Our target was an HMA domain-containing protein from Bacillales, and the sequence we will look at may be just one domain of it.

Here is the target: MITRTVSIENMDQTDEEKLSKALYDIWGVRKIKVNSMSGEAVISFDEDAASFMDFEQAIKDCGYNILSSDE

And here is the starting design, an 89-residue minibinder: PSGKAALKEAKKRYKKFGLSKKEQKAVELALEELDRNGAVVSEDQLYQIMANGMEKVFGPPKSKNPYPKFPSNMQKMYELLLRLIVYNQ

Here is the predicted structure of the unmutated complex.
């Protein structure tokens, strides 16, 4: 299991549910925490089933811009 | 239109996808189930066959969506199977 944090531009409260639903739609996801106040999504996943790039692409496909990922 | 020919082609091509051992096992389970169905399946049936293989290897999906997304290499494999078996391309 791997946990990564991504910073997302211009996210508000209505985006939390949309983004969480999209990220949970990826096979191998374990836990998603989306916080519009900080503009961050914390993504835990099974690295045997998925890669972080799968989640990054899903964020981009929803129309969001990624500012940075995990430090 | 021959489902067996499409299945044989799929078995040949999936080895080029760079699949992990677990991903390969999931695909092999799906191909075995397709073989039992004569490889004449709807799009919905094909998805379920792939999902069954994924579930046996990686566990069930967390999504409430009836069609959760497969990870990148498995999604490419699903799209190949759609093209060869369901759309006969």

The site on the target combined an acidic surface with a large aromatic side chain. One stretch carried Asp25, Trp27, Val29 and Arg30, and another carried Asp48, Ala49, Ala50 and Asp54. The binder met them with helices 2, 3 and 4 and the long loop between the latter two.

A script chose each change and applied it to the running best. Every structure and outcome you will meet was a computer's prediction, and none was measured in a lab.

## Candidate 1: P68H

If the binder took on P68H, the prediction went, its engagement with the target would be impaired. Pro68, in the binder's long loop, had rested against the target's Asp25 and Trp27, and with histidine the complex could not be placed reliably. Proline restricts the backbone, so it may have been holding the loop in shape. The starting design stayed.

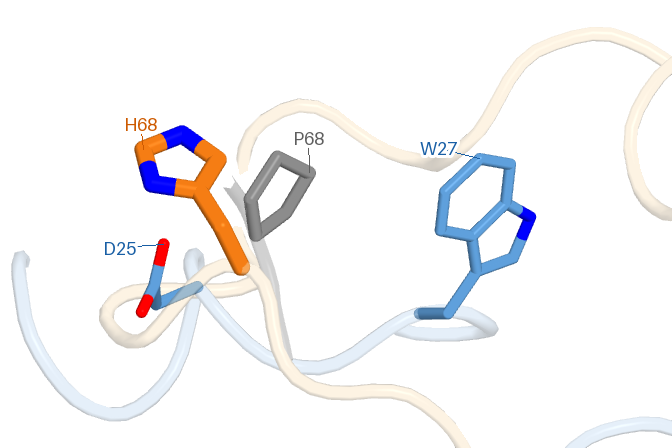
P68H is laid onto the earlier design's pose, with the old side chain gray, the new one orange, and target residues Asp25 and Trp27 blue. Each close-up shows one of several predicted models, with close polar atoms joined by dashes; only those that persist from model to model count as bonds in the text.

## Candidate 2: K62E

As a result of K62E, predicted affinity increased. The loop's lysine had touched the target's Val29 and Arg30. Glutamate kept only Val29, and the binder's Pro68 lost contact with Trp27. Why might that help? Plausibly, a negative charge suited the neighbourhood of Arg30 better than a positive one, although no salt bridge appeared. This became the running best.

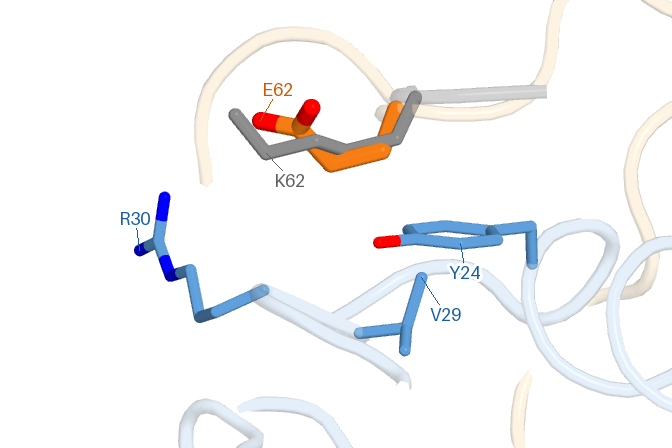
K62E is shown with the target's Tyr24, Val29 and Arg30.

## Candidate 3: E55Y

The E55Y mutation severely compromised modelled affinity for the target. Glu55, on binder helix 3, had only grazed the target's Trp27, and tyrosine left no dependable binding arrangement. An aromatic ring beside a tryptophan can look attractive, but perhaps there was no room for one. The change was dropped.

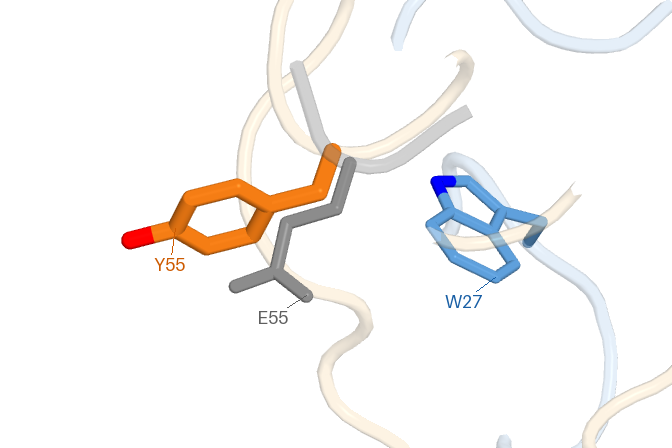
E55Y appears beside the target's Trp27.

## Candidate 4: S72A

The summary for S72A was a predicted improvement. In the running best, Ser72 at the start of binder helix 4 hydrogen-bonded to the target's Asp54 through its backbone, and alanine did the same. The hydroxyl was evidently dispensable, though the contacts did not explain the gain. S72A joined K62E in the running best.

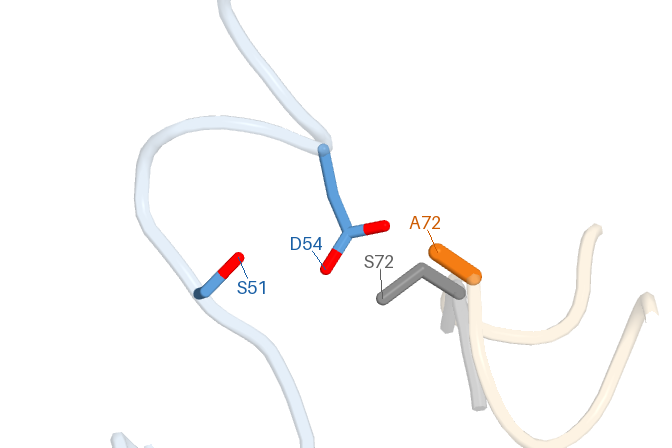
S72A is shown with the target's Ser51 and Asp54.

## Candidate 5: E62M

If the binder took on E62M, its engagement was expected to weaken. Glutamate at this loop position had touched the target's Val29, while methionine reached Tyr24 and Arg30 as well. Notice that broader contact did not make a better design, which fitted the idea that negative charge mattered more here. Glu62 stayed.

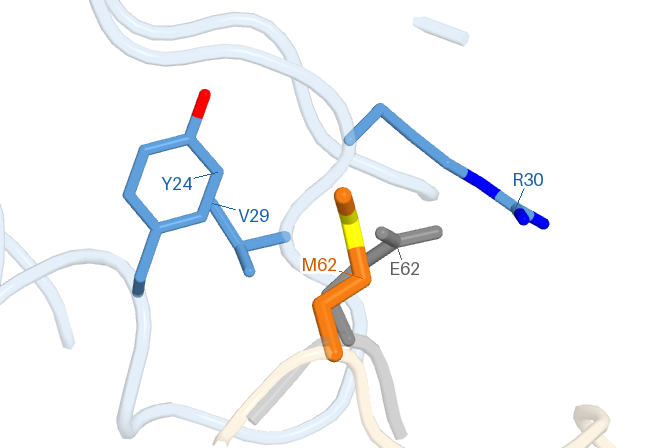
E62M appears with the target's Tyr24, Val29 and Arg30.

## Candidate 6: F58Y

As a result of F58Y, computed affinity fell sharply. Phe58, on binder helix 3, had lain against the target's Asp48 and Ala49. Tyrosine kept those contacts and added a hydrogen bond to the Asp48 backbone, but the binder's Gly59 lost its backbone hydrogen bond to Trp27. Accommodating the hydroxyl may have disturbed the surrounding fit. Phenylalanine was retained.

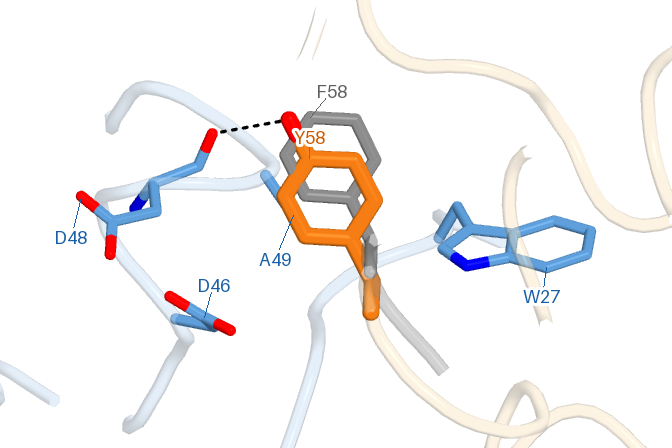
F58Y is shown with the target's Trp27, Asp46, Asp48 and Ala49.

## Candidate 7: S63E

The S63E mutation badly compromised predicted affinity. Ser63, in the binder's loop, had nestled against the target's Asp25 and hydrogen-bonded to it. With glutamate, the binder's position became uncertain. A small hydrogen-bond donor had given way to a longer, negative side chain, which probably repelled the aspartate. The running best stood.

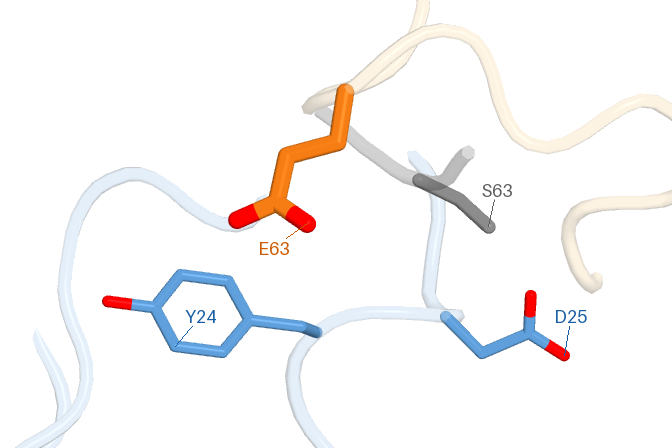
S63E is laid onto the earlier design's pose near the target's Tyr24 and Asp25.

## Candidate 8: P71V

For P71V, the prediction came down to a large setback. The binder's loop residue Pro71 had touched the target's Trp27, Ala49 and Ala50, bridging both stretches of the site. Valine gave no trustworthy model of the complex. It is hydrophobic too, so the likely losses were proline's ring shape and backbone constraint. Proline stayed.

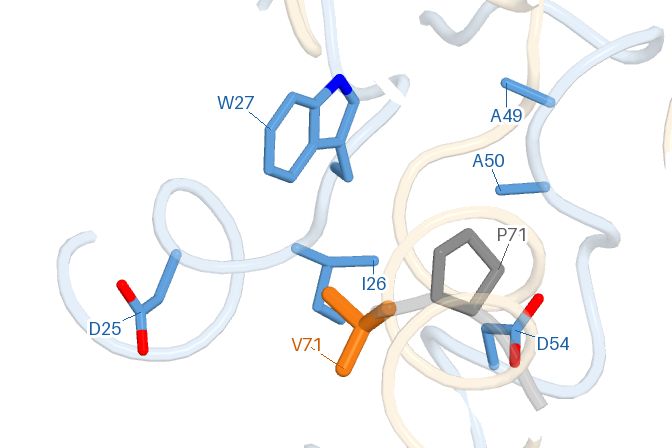
P71V is laid onto the earlier design's pose among target residues including Trp27, Ala49 and Ala50.

## Candidate 9: E62P

If the binder took on E62P, its engagement was predicted to suffer greatly. Glu62 had leaned on the target's Val29, whereas the proline version found no convincing placement. Proline removed the charge and the backbone's amide hydrogen, and it may have forced an unsuitable bend on this part of the loop. The change was discarded.

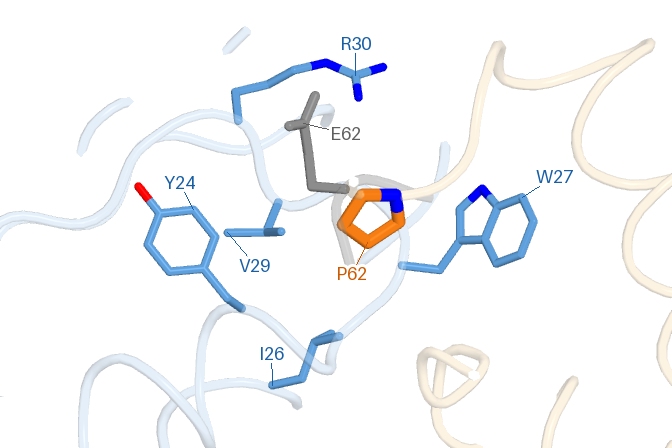
E62P appears with the target's Tyr24, Ile26, Trp27, Val29 and Arg30.

## Candidate 10: P60V

As a result of P60V, expected affinity dropped steeply. The binder's Pro60 had made only glancing contact with the target's Trp27, yet valine left the whole arrangement in doubt. So faint a contact hardly explained the loss, and I would suspect that this proline helped steer the loop out of helix 3. It was kept.

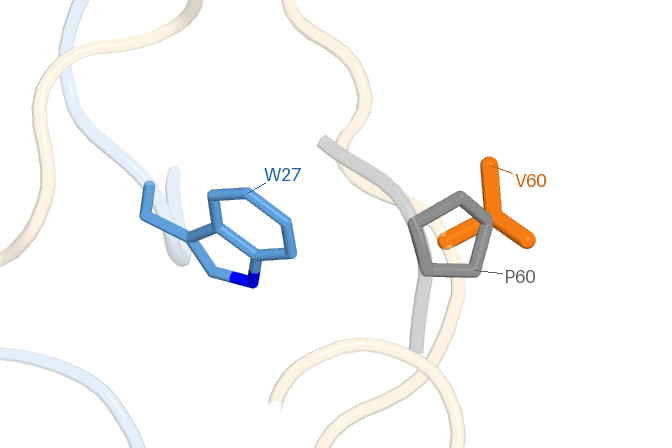
P60V is shown beside the target's Trp27.

## Candidate 11: M54Y

The M54Y mutation heavily compromised computed affinity. Met54, on binder helix 3, had pressed against the target's Trp27, and with tyrosine no reliable interface emerged. Methionine can bend to fit around a ring, while a bulkier, stiffer tyrosine probably crowded it. The running best was unchanged.

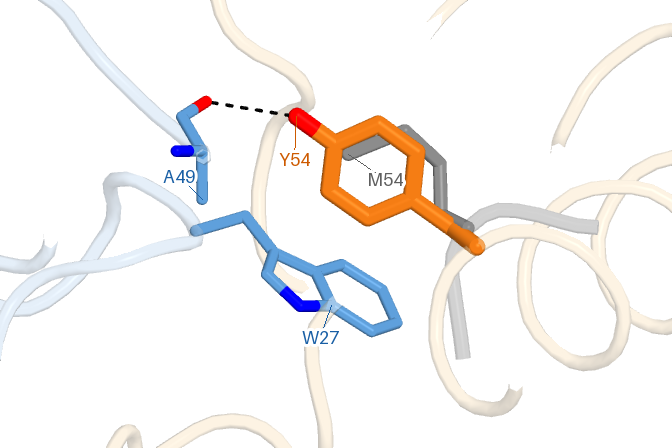
M54Y appears with the target's Trp27 and Ala49.

## Candidate 12: N65R

The summary for N65R was a predicted setback. Asn65, in the binder's loop, had hydrogen-bonded to the target's Asp25, which arginine merely brushed. You might have expected a salt bridge, but opposite charges also need suitable geometry, and arginine was perhaps too long for this spot. Asparagine stayed.

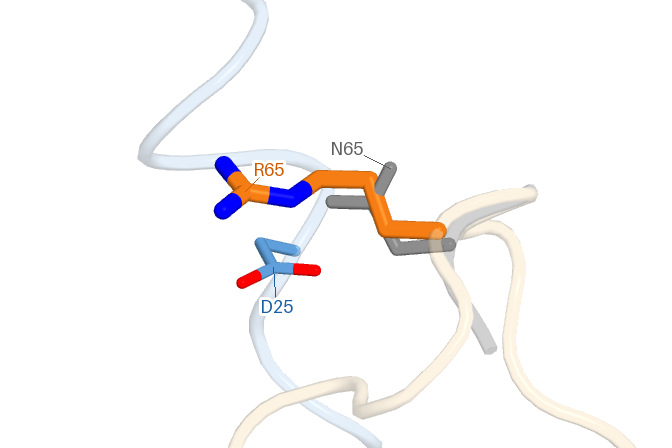
N65R is shown beside the target's Asp25.

## Candidate 13: E23Q

If the binder took on E23Q, its engagement was predicted to be enhanced. Glu23, on binder helix 2, had made no consistent contact with the target, but glutamine hydrogen-bonded to the backbone of the target's Ala49. Its amide can donate a hydrogen bond, and losing the charge probably eased repulsion from the target's Asp48.

Other contacts shifted too. The binder's Ser20 now touched Asp48 and hydrogen-bonded to its backbone, and the binder's Tyr47 hydrogen-bonded to the target's Trp27. In exchange, the binder gave up Gly59's backbone bond to Trp27 and Pro71's contact with Ala49. E23Q was carried forward with K62E and S72A.

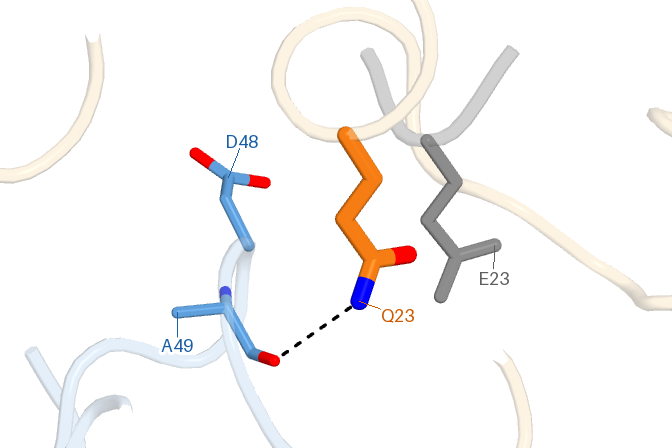
E23Q appears with the target's Asp48 and Ala49.

## Candidate 14: Y47V

As a result of Y47V, modelled affinity decreased greatly. Tyr47, on binder helix 3, had supplied that hydrogen bond to the target's Trp27. Valine, short and lacking a hydroxyl, made no lasting contact, and the binder's Ala51 lost touch with Trp27 as well. The tyrosine may therefore have helped seat the helix against the ring, and it was retained.

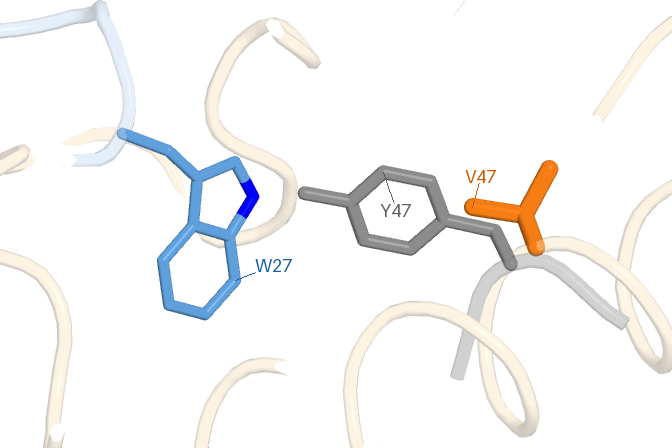
Y47V is shown beside the target's Trp27.

## Candidate 15: P71V

The P71V mutation, now made in the design carrying Gln23, severely compromised predicted affinity. The binder's Pro71 had still rested on the target's Trp27 and Ala50, and valine again left the complex unresolved. The new hydrogen bonds elsewhere apparently could not compensate for this loop proline. The running best stood.

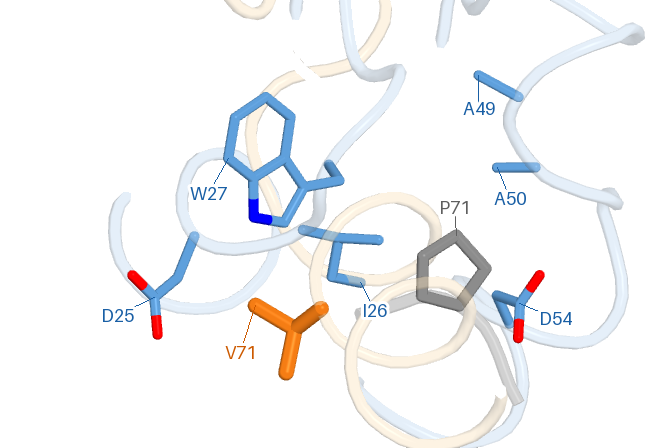
P71V is laid onto the earlier design's pose, with target residues including Trp27, Ala49 and Ala50.

## Candidate 16: F58Y

For F58Y, also retried alongside Gln23, the computed verdict was a setback. Tyrosine kept phenylalanine's contacts with the target's Asp48 and Ala49, hydrogen-bonded to the Asp48 backbone, and bonded to the target's Arg30 through its own backbone. In the binder's loop, Asn65 gained packing against the target's Asp25 while Lys69 lost it.

The Gly59 bond was already gone, so its loss could not explain both tyrosine results. Perhaps placing a hydroxyl here cost more than its bonding repaid. Phe58 stayed.

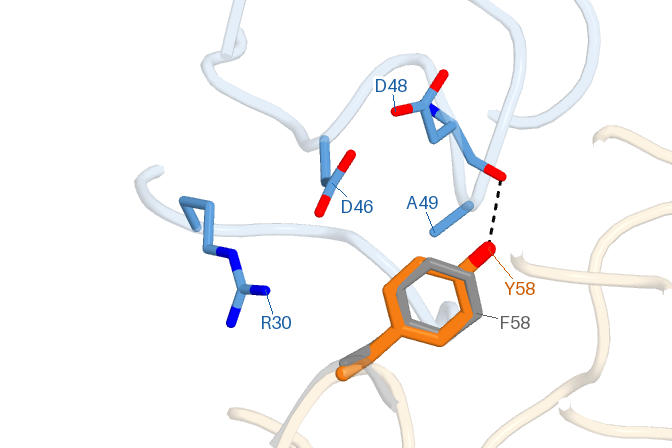
F58Y appears with the target's Arg30, Asp46, Asp48 and Ala49.

## The overall best

Candidate 13 finished as the best design. It carried E23Q, K62E and S72A, had a confidently modelled interface, and was predicted to be far better than the start.

Here is its sequence: PSGKAALKEAKKRYKKFGLSKKQQKAVELALEELDRNGAVVSEDQLYQIMANGMEKVFGPPESKNPYPKFPANMQKMYELLLRLIVYNQ

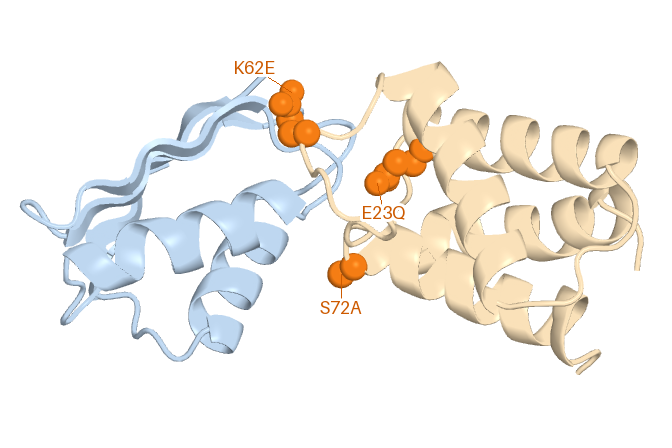
The whole final complex is shown with the target pale blue, the binder pale orange, and the side chains that differ from the start as orange spheres.

So what did this target want from a binder? The predictions favored a close fit around its Trp27. Binder helix 3 supplied a hydrogen-bonding Tyr47, a small Ala51 and a flexible Met54, and the loop added the rings of Pro61, Pro68, Phe70 and Pro71. The backbone of the binder's Lys69 paired with those of Asp25 and Trp27. Positions 51, 61, 69 and 70 were never varied, so their roles rested on modelled contacts alone.

Near the target's acidic residues, the predictions favored neutral hydrogen-bond donors: the binder's Ser63 and Asn65 at Asp25, and its Gln23 at the Ala49 backbone. The binder's Ser20 and salt-bridging Lys22, both untested, held Asp48. Among the residues tried, phenylalanine did best at binder position 58, glutamate at 62, near the target's Arg30, and alanine at 72, where the backbone bonded to the target's Asp54.

As for what to avoid in the binder, the predictions argued against tyrosine at 54, 55 or 58, long charged side chains at 63 or 65, and shortening Tyr47. They also favored leaving the loop's prolines as they were, keeping those at 60, 68 and 71 and adding none at 62.